# Shaping an antibody interface for a four-helix bundle

The target is a four-helix bundle protein from Bdellovibrio sp. 28-41-41. Its binding site spans helical surface and two loops, and is rich in charged side chains.

Target sequence: MAFDGPFDVGRSAYRFFRFRFRTACGLRCGLVIAFGFWMLEKFDAYVVAKEFYQKCKRLELPGILQDQLHRATSSIALNLAEGSGKRTPADQRRFYSISYGSLRECQAILELEDINDPDLKILVNRLGAMLFKLSKKTETKT

Starting antibody Fv: VH: QVQLQQSGPELVRPGASVKMSCKASGYTFTAYYMHWVKQRPGQALEWIGMIGPRSGKTTLNQKFRGKATLNVDKSSNTAYMQLSSLTSEDSAVYYCARLDPPRNYWGQGTTLTVSS VL: DIQMTQSPASLSASVGETVTITCRASENIGNDLTWYQQKQGKSPQLLVYNANRLKEGVPSRFSGSGSGTQFSLKINSLQPEDFGGYFCQHESSYPWTFGGGTKLEVK

Folding the sequences together gives this model.
Amino acid sequence: MAFDGPFDVGRSAYRFFRFRFRTACGLRCGLVIAFGFWMLEKFDAYVVAKEFYQKCKRLELPGILQDQLHRATSSIALNLAEGSGKRTPADQRRFYSISYGSLRECQAILELEDINDPDLKILVNRLGAMLFKLSKKTETKT
Amino acid sequence: QVQLQQSGPELVRPGASVKMSCKASGYTFTAYYMHWVKQRPGQALEWIGMIGPRSGKTTLNQKFRGKATLNVDKSSNTAYMQLSSLTSEDSAVYYCARLDPPRNYWGQGTTLTVSS
Amino acid sequence: DIQMTQSPASLSASVGETVTITCRASENIGNDLTWYQQKQGKSPQLLVYNANRLKEGVPSRFSGSGSGTQFSLKINSLQPEDFGGYFCQHESSYPWTFGGGTKLEVK
Repeated sequence: MAFDGPFDVGRSAYRFFRFRFRTACGLRCGLVIAFGFWMLEKFDAYVVAKEFYQKCKRLELPGILQDQLHRATSSIALNLAEGSGKRTPADQRRFYSISYGSLRECQAILELEDINDPDLKILVNRLGAMLFKLSKKTETKT
Repeated sequence: QVQLQQSGPELVRPGASVKMSCKASGYTFTAYYMHWVKQRPGQALEWIGMIGPRSGKTTLNQKFRGKATLNVDKSSNTAYMQLSSLTSEDSAVYYCARLDPPRNYWGQGTTLTVSS
Repeated sequence: DIQMTQSPASLSASVGETVTITCRASENIGNDLTWYQQKQGKSPQLLVYNANRLKEGVPSRFSGSGSGTQFSLKINSLQPEDFGGYFCQHESSYPWTFGGGTKLEVK
């Protein structure tokens, strides 16, 4: 399975399926949500998180760290998706904060294994900046 | 400066075996899978399989089971592929590659000619 | 195994034209599709990954689109250096498989 060598896919698939039903509702409910966030492929932070997930999936790490990286990388994307569907800034911030924490966990794992991949560093920096803005933005709107 | 340096061309007789090498440099060899790809002249690429250098675990295309054997030597950062029971169908360029978008790193290719 | 059906196998076009190459997967592969360019005698060069992500340094006249089972590579305003071979590849499951290729030739 190209998807998940040693990774567990059950939890990731569950979160993806839950989000798909929520992308169409916002326009009718009068929510102030940018149309792009309801289509995950237009949510820039999610797209970068997915790219980071896919790139990390190609690494071979020692067993327990392999599993931890898979969980942490998928957590970033899934919590971005879930947070984008929340109705209040406080709820959104809670999920975006989980994504940010998971990114820090990924950074630690990569550092522990001396992964000096310039493309991963670029993705981590981009994703970090996006998650910081998303957490700060939703805090200022409550 | 990731580099994959492959061994030189091989001319062999049908029925023989050949072992070709791919020496990696410029990155943490054990952190990335090494892939092997076959290309006959004028034909599409065929994925042979991959090996995890840390574990030695291989994943082979079923088409190449019994034909290709993948190994690594971690101390020299070198991957190896052995092809057995050679026929004219095995004449091709063989690439090793680290397939890791957005950067795919390819060896220069090893040309194998199987001729009687 | 997932089959990748690439078309056309051969394509003639003039500099300045726009061309489109397609790949169809026999199963849903999400966005796990890569486009390569290959010049004769050279190893493949990555153009597009994850179906629509352009590799840094690849000209913006190249674009990828599609998801699931249908994918396209579009080249706007062809330049002389764009002639050569093009392949798609899926990375959804093992074995990874390639499309049959497209030879893009100058008319």

All structures and binding outcomes here are computed predictions, not measurements. Binder residues are marked HC (heavy chain) or LC (light chain), and unmarked residues belong to the target. Numbering is sequential along each chain. Each variant is made from, and compared with, the current lead, initially the starting Fv.

## The central loop and its neighbors

The first variant combines HC P101→T and HC R103→Y in CDR-H3. The proline rests against R58 and makes a backbone hydrogen bond to K55, while the arginine forms a salt bridge with D119. This variant is predicted to bind far less tightly than the current lead. No reliable pose emerges, so a cost from losing loop rigidity and a charge pair is only a guess.

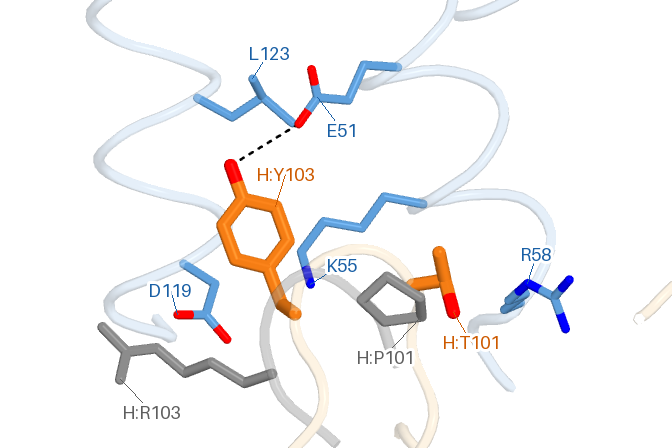
HC R103→Y and HC P101→T near K55, R58 and D119, with old side chains gray, new ones orange and target residues blue. These views use one predicted model apiece and draw its polar contacts as dashes; the discussion ignores those that don't recur across predictions.

Next come LC Y49→H and LC Y94→L. The first tyrosine lies against E51 and hydrogen-bonds to it; the second has no lasting target contact. The modelled partners associate about as readily as before, and the lead stays. The histidine only grazes E51, and LC N31 loses its bond to Q54, suggesting that neither hydrogen bond is essential.

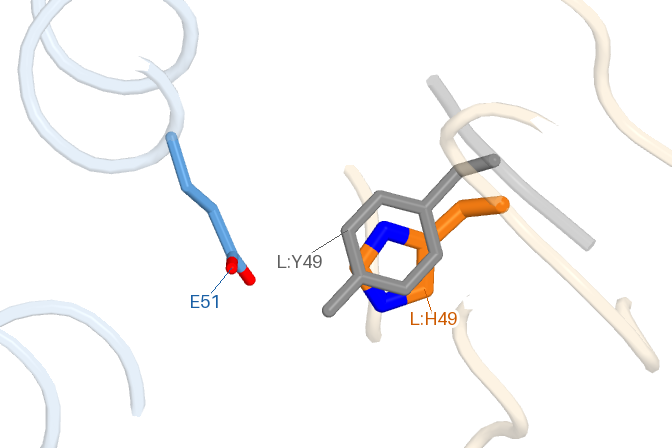
LC Y49→H beside target E51.

HC Y32→F removes the hydroxyl from a ring that touches L59 and hydrogen-bonds to D117, while LC S93→N alters a noncontacting residue. With these changes, the binder is expected to bind less tightly. Phenylalanine touches L59 and D117 but cannot donate the bond, and HC P101 and LC N31 also lose contacts. The hydroxyl may help seat the Fv, though it is not tested alone.

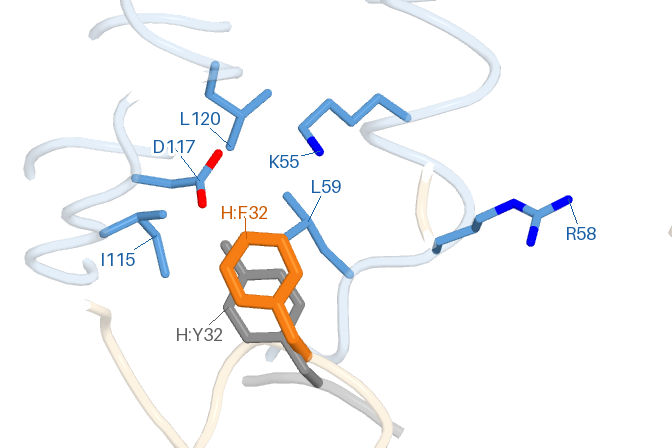
HC Y32→F among target L59, I115 and D117.

## The helical face from K50 to R58

LC G30→S adds a side chain where there is no steady contact, and LC W96→Y replaces a ring that just brushes R58. This variant is predicted to bind more tightly, and both changes enter the lead. The serine hydrogen-bonds to K50, while the tyrosine makes no lasting contact. Either the new bond or the smaller ring could contribute.

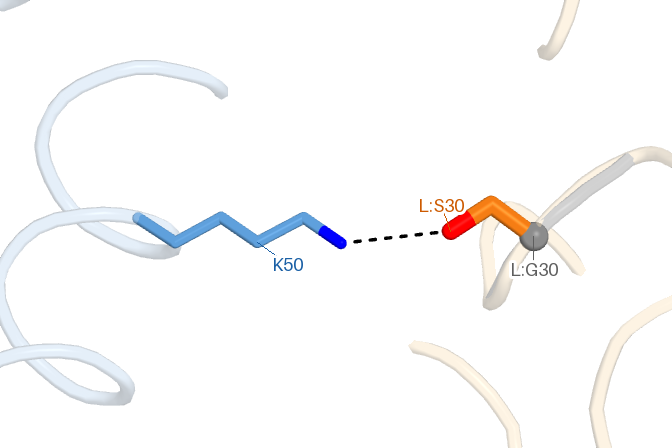
LC G30→S near target K50, with the old binder laid onto the new pose.

HC D100→E lengthens an acid that pairs with K55 close to the like-charged D117, and LC S30→P replaces the serine bonded to K50. The computed complex forms less readily. The glutamate lies against R58, the proline makes no steady contact, and the salt bridges to K55 and from HC R98 to D117 both vanish. One extra methylene may disturb this crowded group of charges.

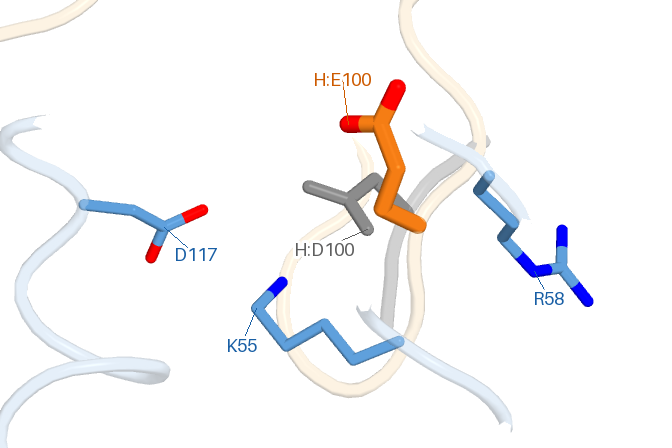
HC D100→E among target K55, R58 and D117.

HC P101→I revisits the proline contacting K55 and R58, while LC S30→K replaces the same K50-bonded serine. With this pair, tighter binding is expected, and both changes carry forward. Isoleucine keeps the backbone bond to K55 and nestles against Q54, K55 and R58. The lysine finds no steady partner, and LC N31 and LC D32 lose their bonds to Q54. Long polar side chains have hydrocarbon stems, and covering these plausibly helps, although the isoleucine's share is not isolated.

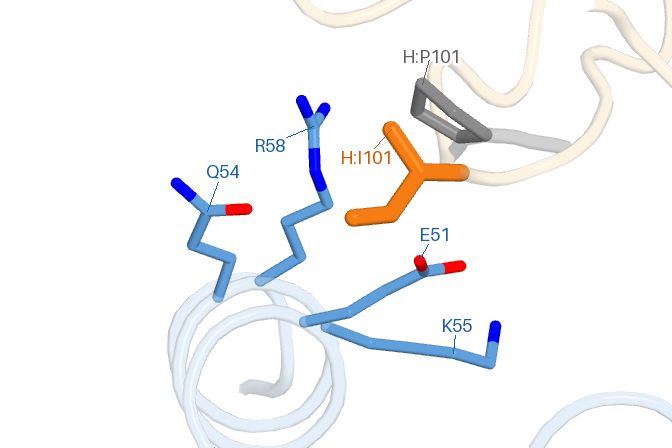
HC P101→I beside target Q54, K55 and R58.

## The loops around E60 and D117

HC G52→N and HC P53→L alter adjacent CDR-H2 residues that only skim E60. The variant is predicted to bind far less tightly than the current lead. It has no dependable pose, so contacts offer no explanation. Glycine and proline have unusual backbone preferences and may be shaping this loop.

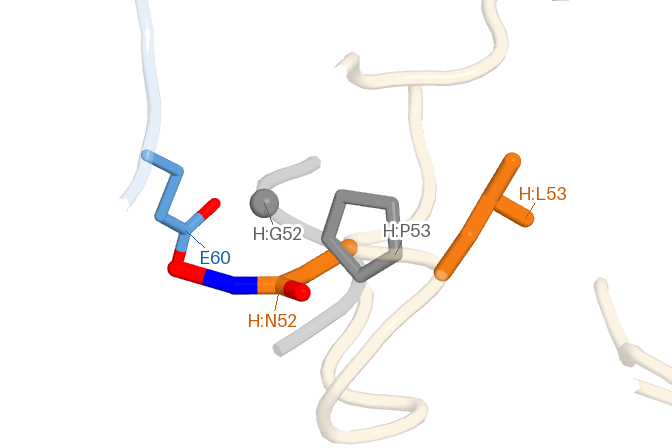
HC G52→N and HC P53→L near target E60.

HC Y32→F returns, now with HC I101→T. The tyrosine contacts L59 and bonds to D117; the isoleucine covers Q54, K55 and R58. The modelled partners associate less readily. Phenylalanine touches L59, I115 and D117 without the hydrogen bond, and threonine scarcely reaches K55 and R58. Both the missing bond and the reduced nonpolar surface may matter.

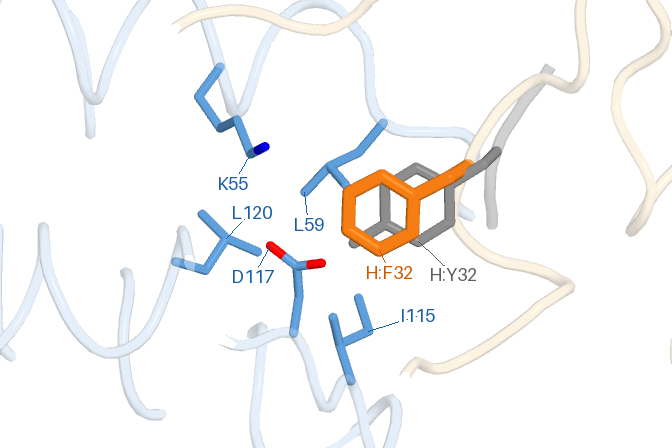
HC Y32→F with target L59, I115, D117 and L120.

HC Y32→V and HC I101→Y shrink the residue at L59 and D117 and enlarge the one over Q54, K55 and R58. With these, the binder is expected to bind much less tightly. Valine only brushes L59. The new tyrosine keeps the backbone bond to K55 but packs against R58 alone, and HC R103 loses its salt bridge to D119. Neither replacement appears to fit its surroundings as well.

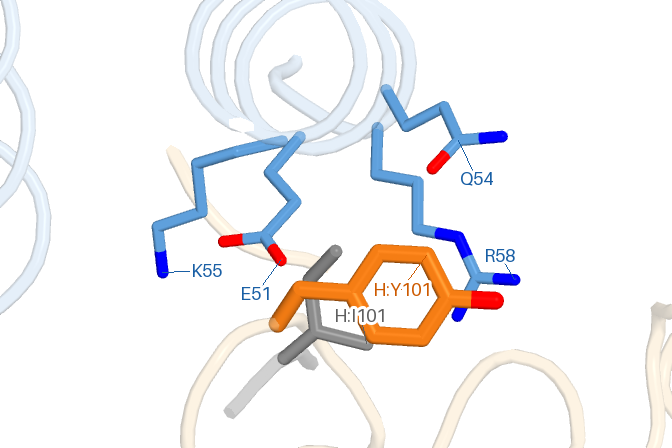
HC I101→Y beside target E51, Q54, K55 and R58.

HC A31→I and HC S55→Y change two partners of E60: the alanine bonds to it backbone to backbone, and the serine also hydrogen-bonds to it. This variant is predicted to bind far less tightly. Isoleucine keeps its backbone bond and adds contact with L59 and I115, while tyrosine lies against E60 and P62 without the serine's bonds. HC T28 and HC L99 lose bonds too, so the added bulk may displace useful polar contacts.

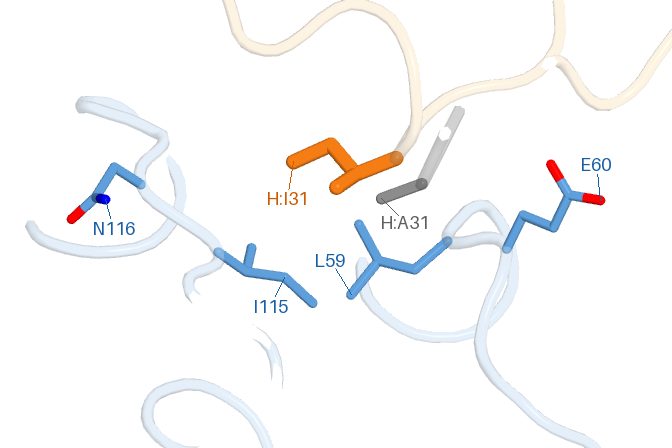
HC A31→I near target L59, E60 and I115.

HC Y32→T replaces the ring at L59 and D117. It comes with HC R54→H, where arginine pairs with E113, touches P62 and makes a backbone bond to E60. The computed complex forms less readily. Threonine hardly reaches L59, and histidine contacts only E60. The result fits a need for tyrosine at HC 32, but cannot separate the two changes.

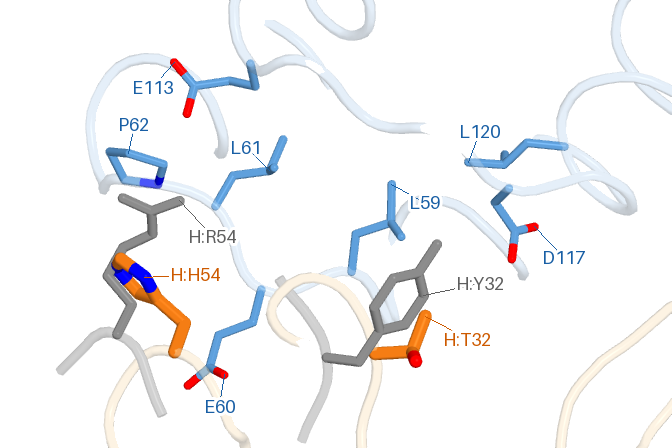
HC R54→H and HC Y32→T near target L59, E60, E113 and D117.

HC D100→E and HC P102→Y enlarge the acid paired with K55 and the proline resting on D119. With both, much weaker binding is expected. Yet glutamate keeps the salt bridge, and tyrosine reaches D119, I122 and L123. HC I101 loses its packing against K55, but the contacts hardly explain so large a drop; a distorted CDR-H3 is one possibility.

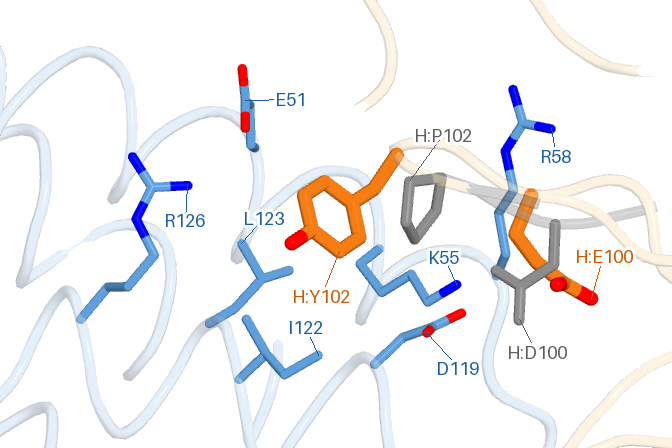
HC P102→Y and HC D100→E near target K55, R58, D119 and L123.

## Charged side chains across the site

HC R54→G removes the side chain that meets E113 and P62, and LC N31→D puts an acid at a position currently without steady contact. The variant is predicted to bind more tightly and becomes the current lead. Glycine only grazes E60, while aspartate forms a salt bridge with K50. That pairing may help, or glycine may ease the CDR-H2 backbone. Exposed salt bridges, like the one surrendered, often contribute little because water competes for both charges.

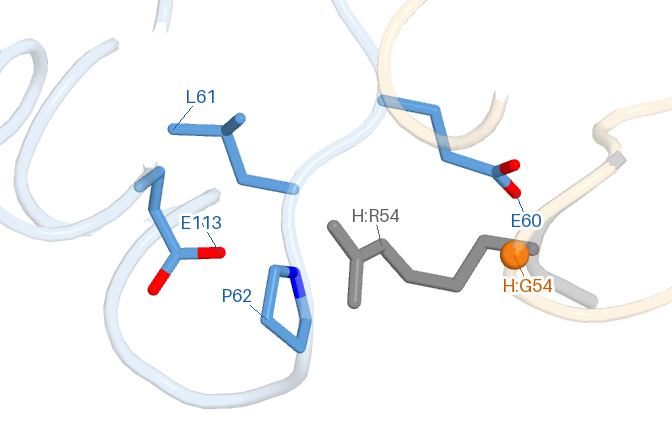
HC R54→G beside target E60, P62 and E113.

LC D31→Y replaces the new partner of K50, and LC Y49→W replaces the tyrosine bonded to E51. The modelled partners associate about as readily, leaving the lead unchanged. The new tyrosine has no lasting contact, and tryptophan rests against E51 without a hydrogen bond. This region seems tolerant, which cautions against crediting the previous gain to the K50 bridge alone.

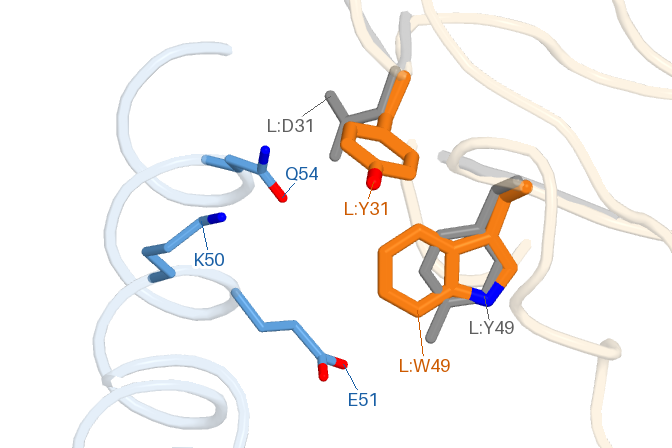
LC Y49→W and LC D31→Y near target K50, E51 and Q54.

HC P102→R and HC R103→H change two residues lying against D119, the second also salt-bridged to it. With these, the binder is expected to bind less tightly. The new arginine pairs with E51 and D119 but approaches the positive R126, and histidine hydrogen-bonds to D119. HC I101 loses its backbone bond to K55. Repulsion and altered loop shape may outweigh the new pairs.

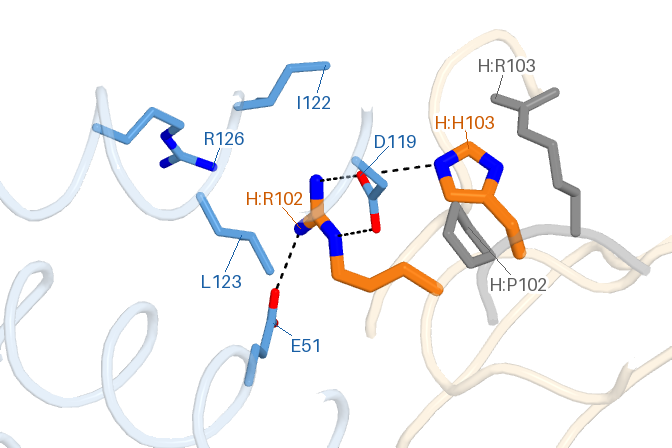
HC P102→R and HC R103→H near target E51, D119 and R126.

HC R98→S and LC D31→N neutralize the salt-bridge partners of D117 and K50, respectively. This variant is predicted to bind far less tightly, and it yields no trustworthy pose. Since LC 31 loses its charge in another variant at no evident cost, the arginine is the likelier cause, though this remains an inference.

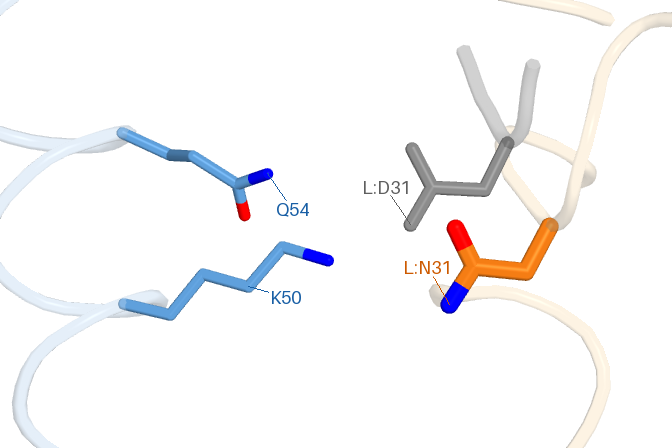
LC D31→N beside target K50 and Q54.

## The whole interface

The best design overall carries HC R54→G, HC P101→I, LC G30→K, LC N31→D and LC W96→Y. It is predicted to bind far more tightly than the start, with a confidently modelled interface.

Final sequence: VH: QVQLQQSGPELVRPGASVKMSCKASGYTFTAYYMHWVKQRPGQALEWIGMIGPGSGKTTLNQKFRGKATLNVDKSSNTAYMQLSSLTSEDSAVYYCARLDIPRNYWGQGTTLTVSS VL: DIQMTQSPASLSASVGETVTITCRASENIKDDLTWYQQKQGKSPQLLVYNANRLKEGVPSRFSGSGSGTQFSLKINSLQPEDFGGYFCQHESSYPYTFGGGTKLEVK

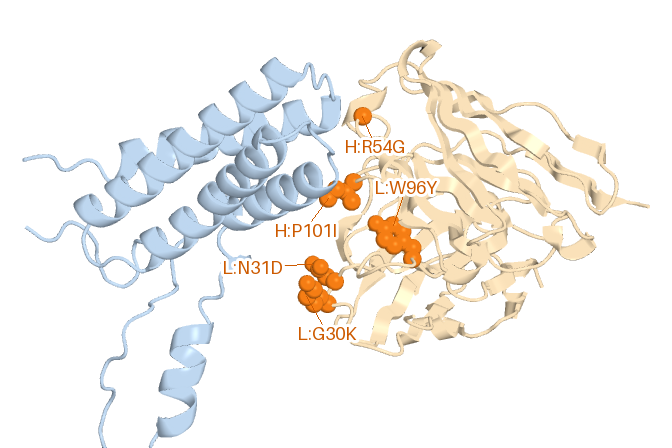
The final complex, with the target pale blue, the binder pale orange and side chains that differ from the start as orange spheres.

The predictions favor an interface carried mainly by the heavy chain. D117 is best met by tyrosine at HC 32 and arginine at HC 98, K55 by a short acid at HC 100, and D119 by proline at HC 102 and arginine at HC 103. A branched nonpolar residue at HC 101 suits the stems of Q54, K55 and R58, with HC Y33 and LC E91 also engaging R58. Around E60, the favored residues are small: HC A31, HC G54 and the hydrogen-bonding HC S55. LC 31 and LC 49 appear more permissive.

Because the changes come in pairs, these preferences are provisional. They argue against crowding E60, lengthening HC D100, removing the HC Y32 hydroxyl, or replacing HC G52, HC P53 and HC P102 with larger residues, even where that adds contacts.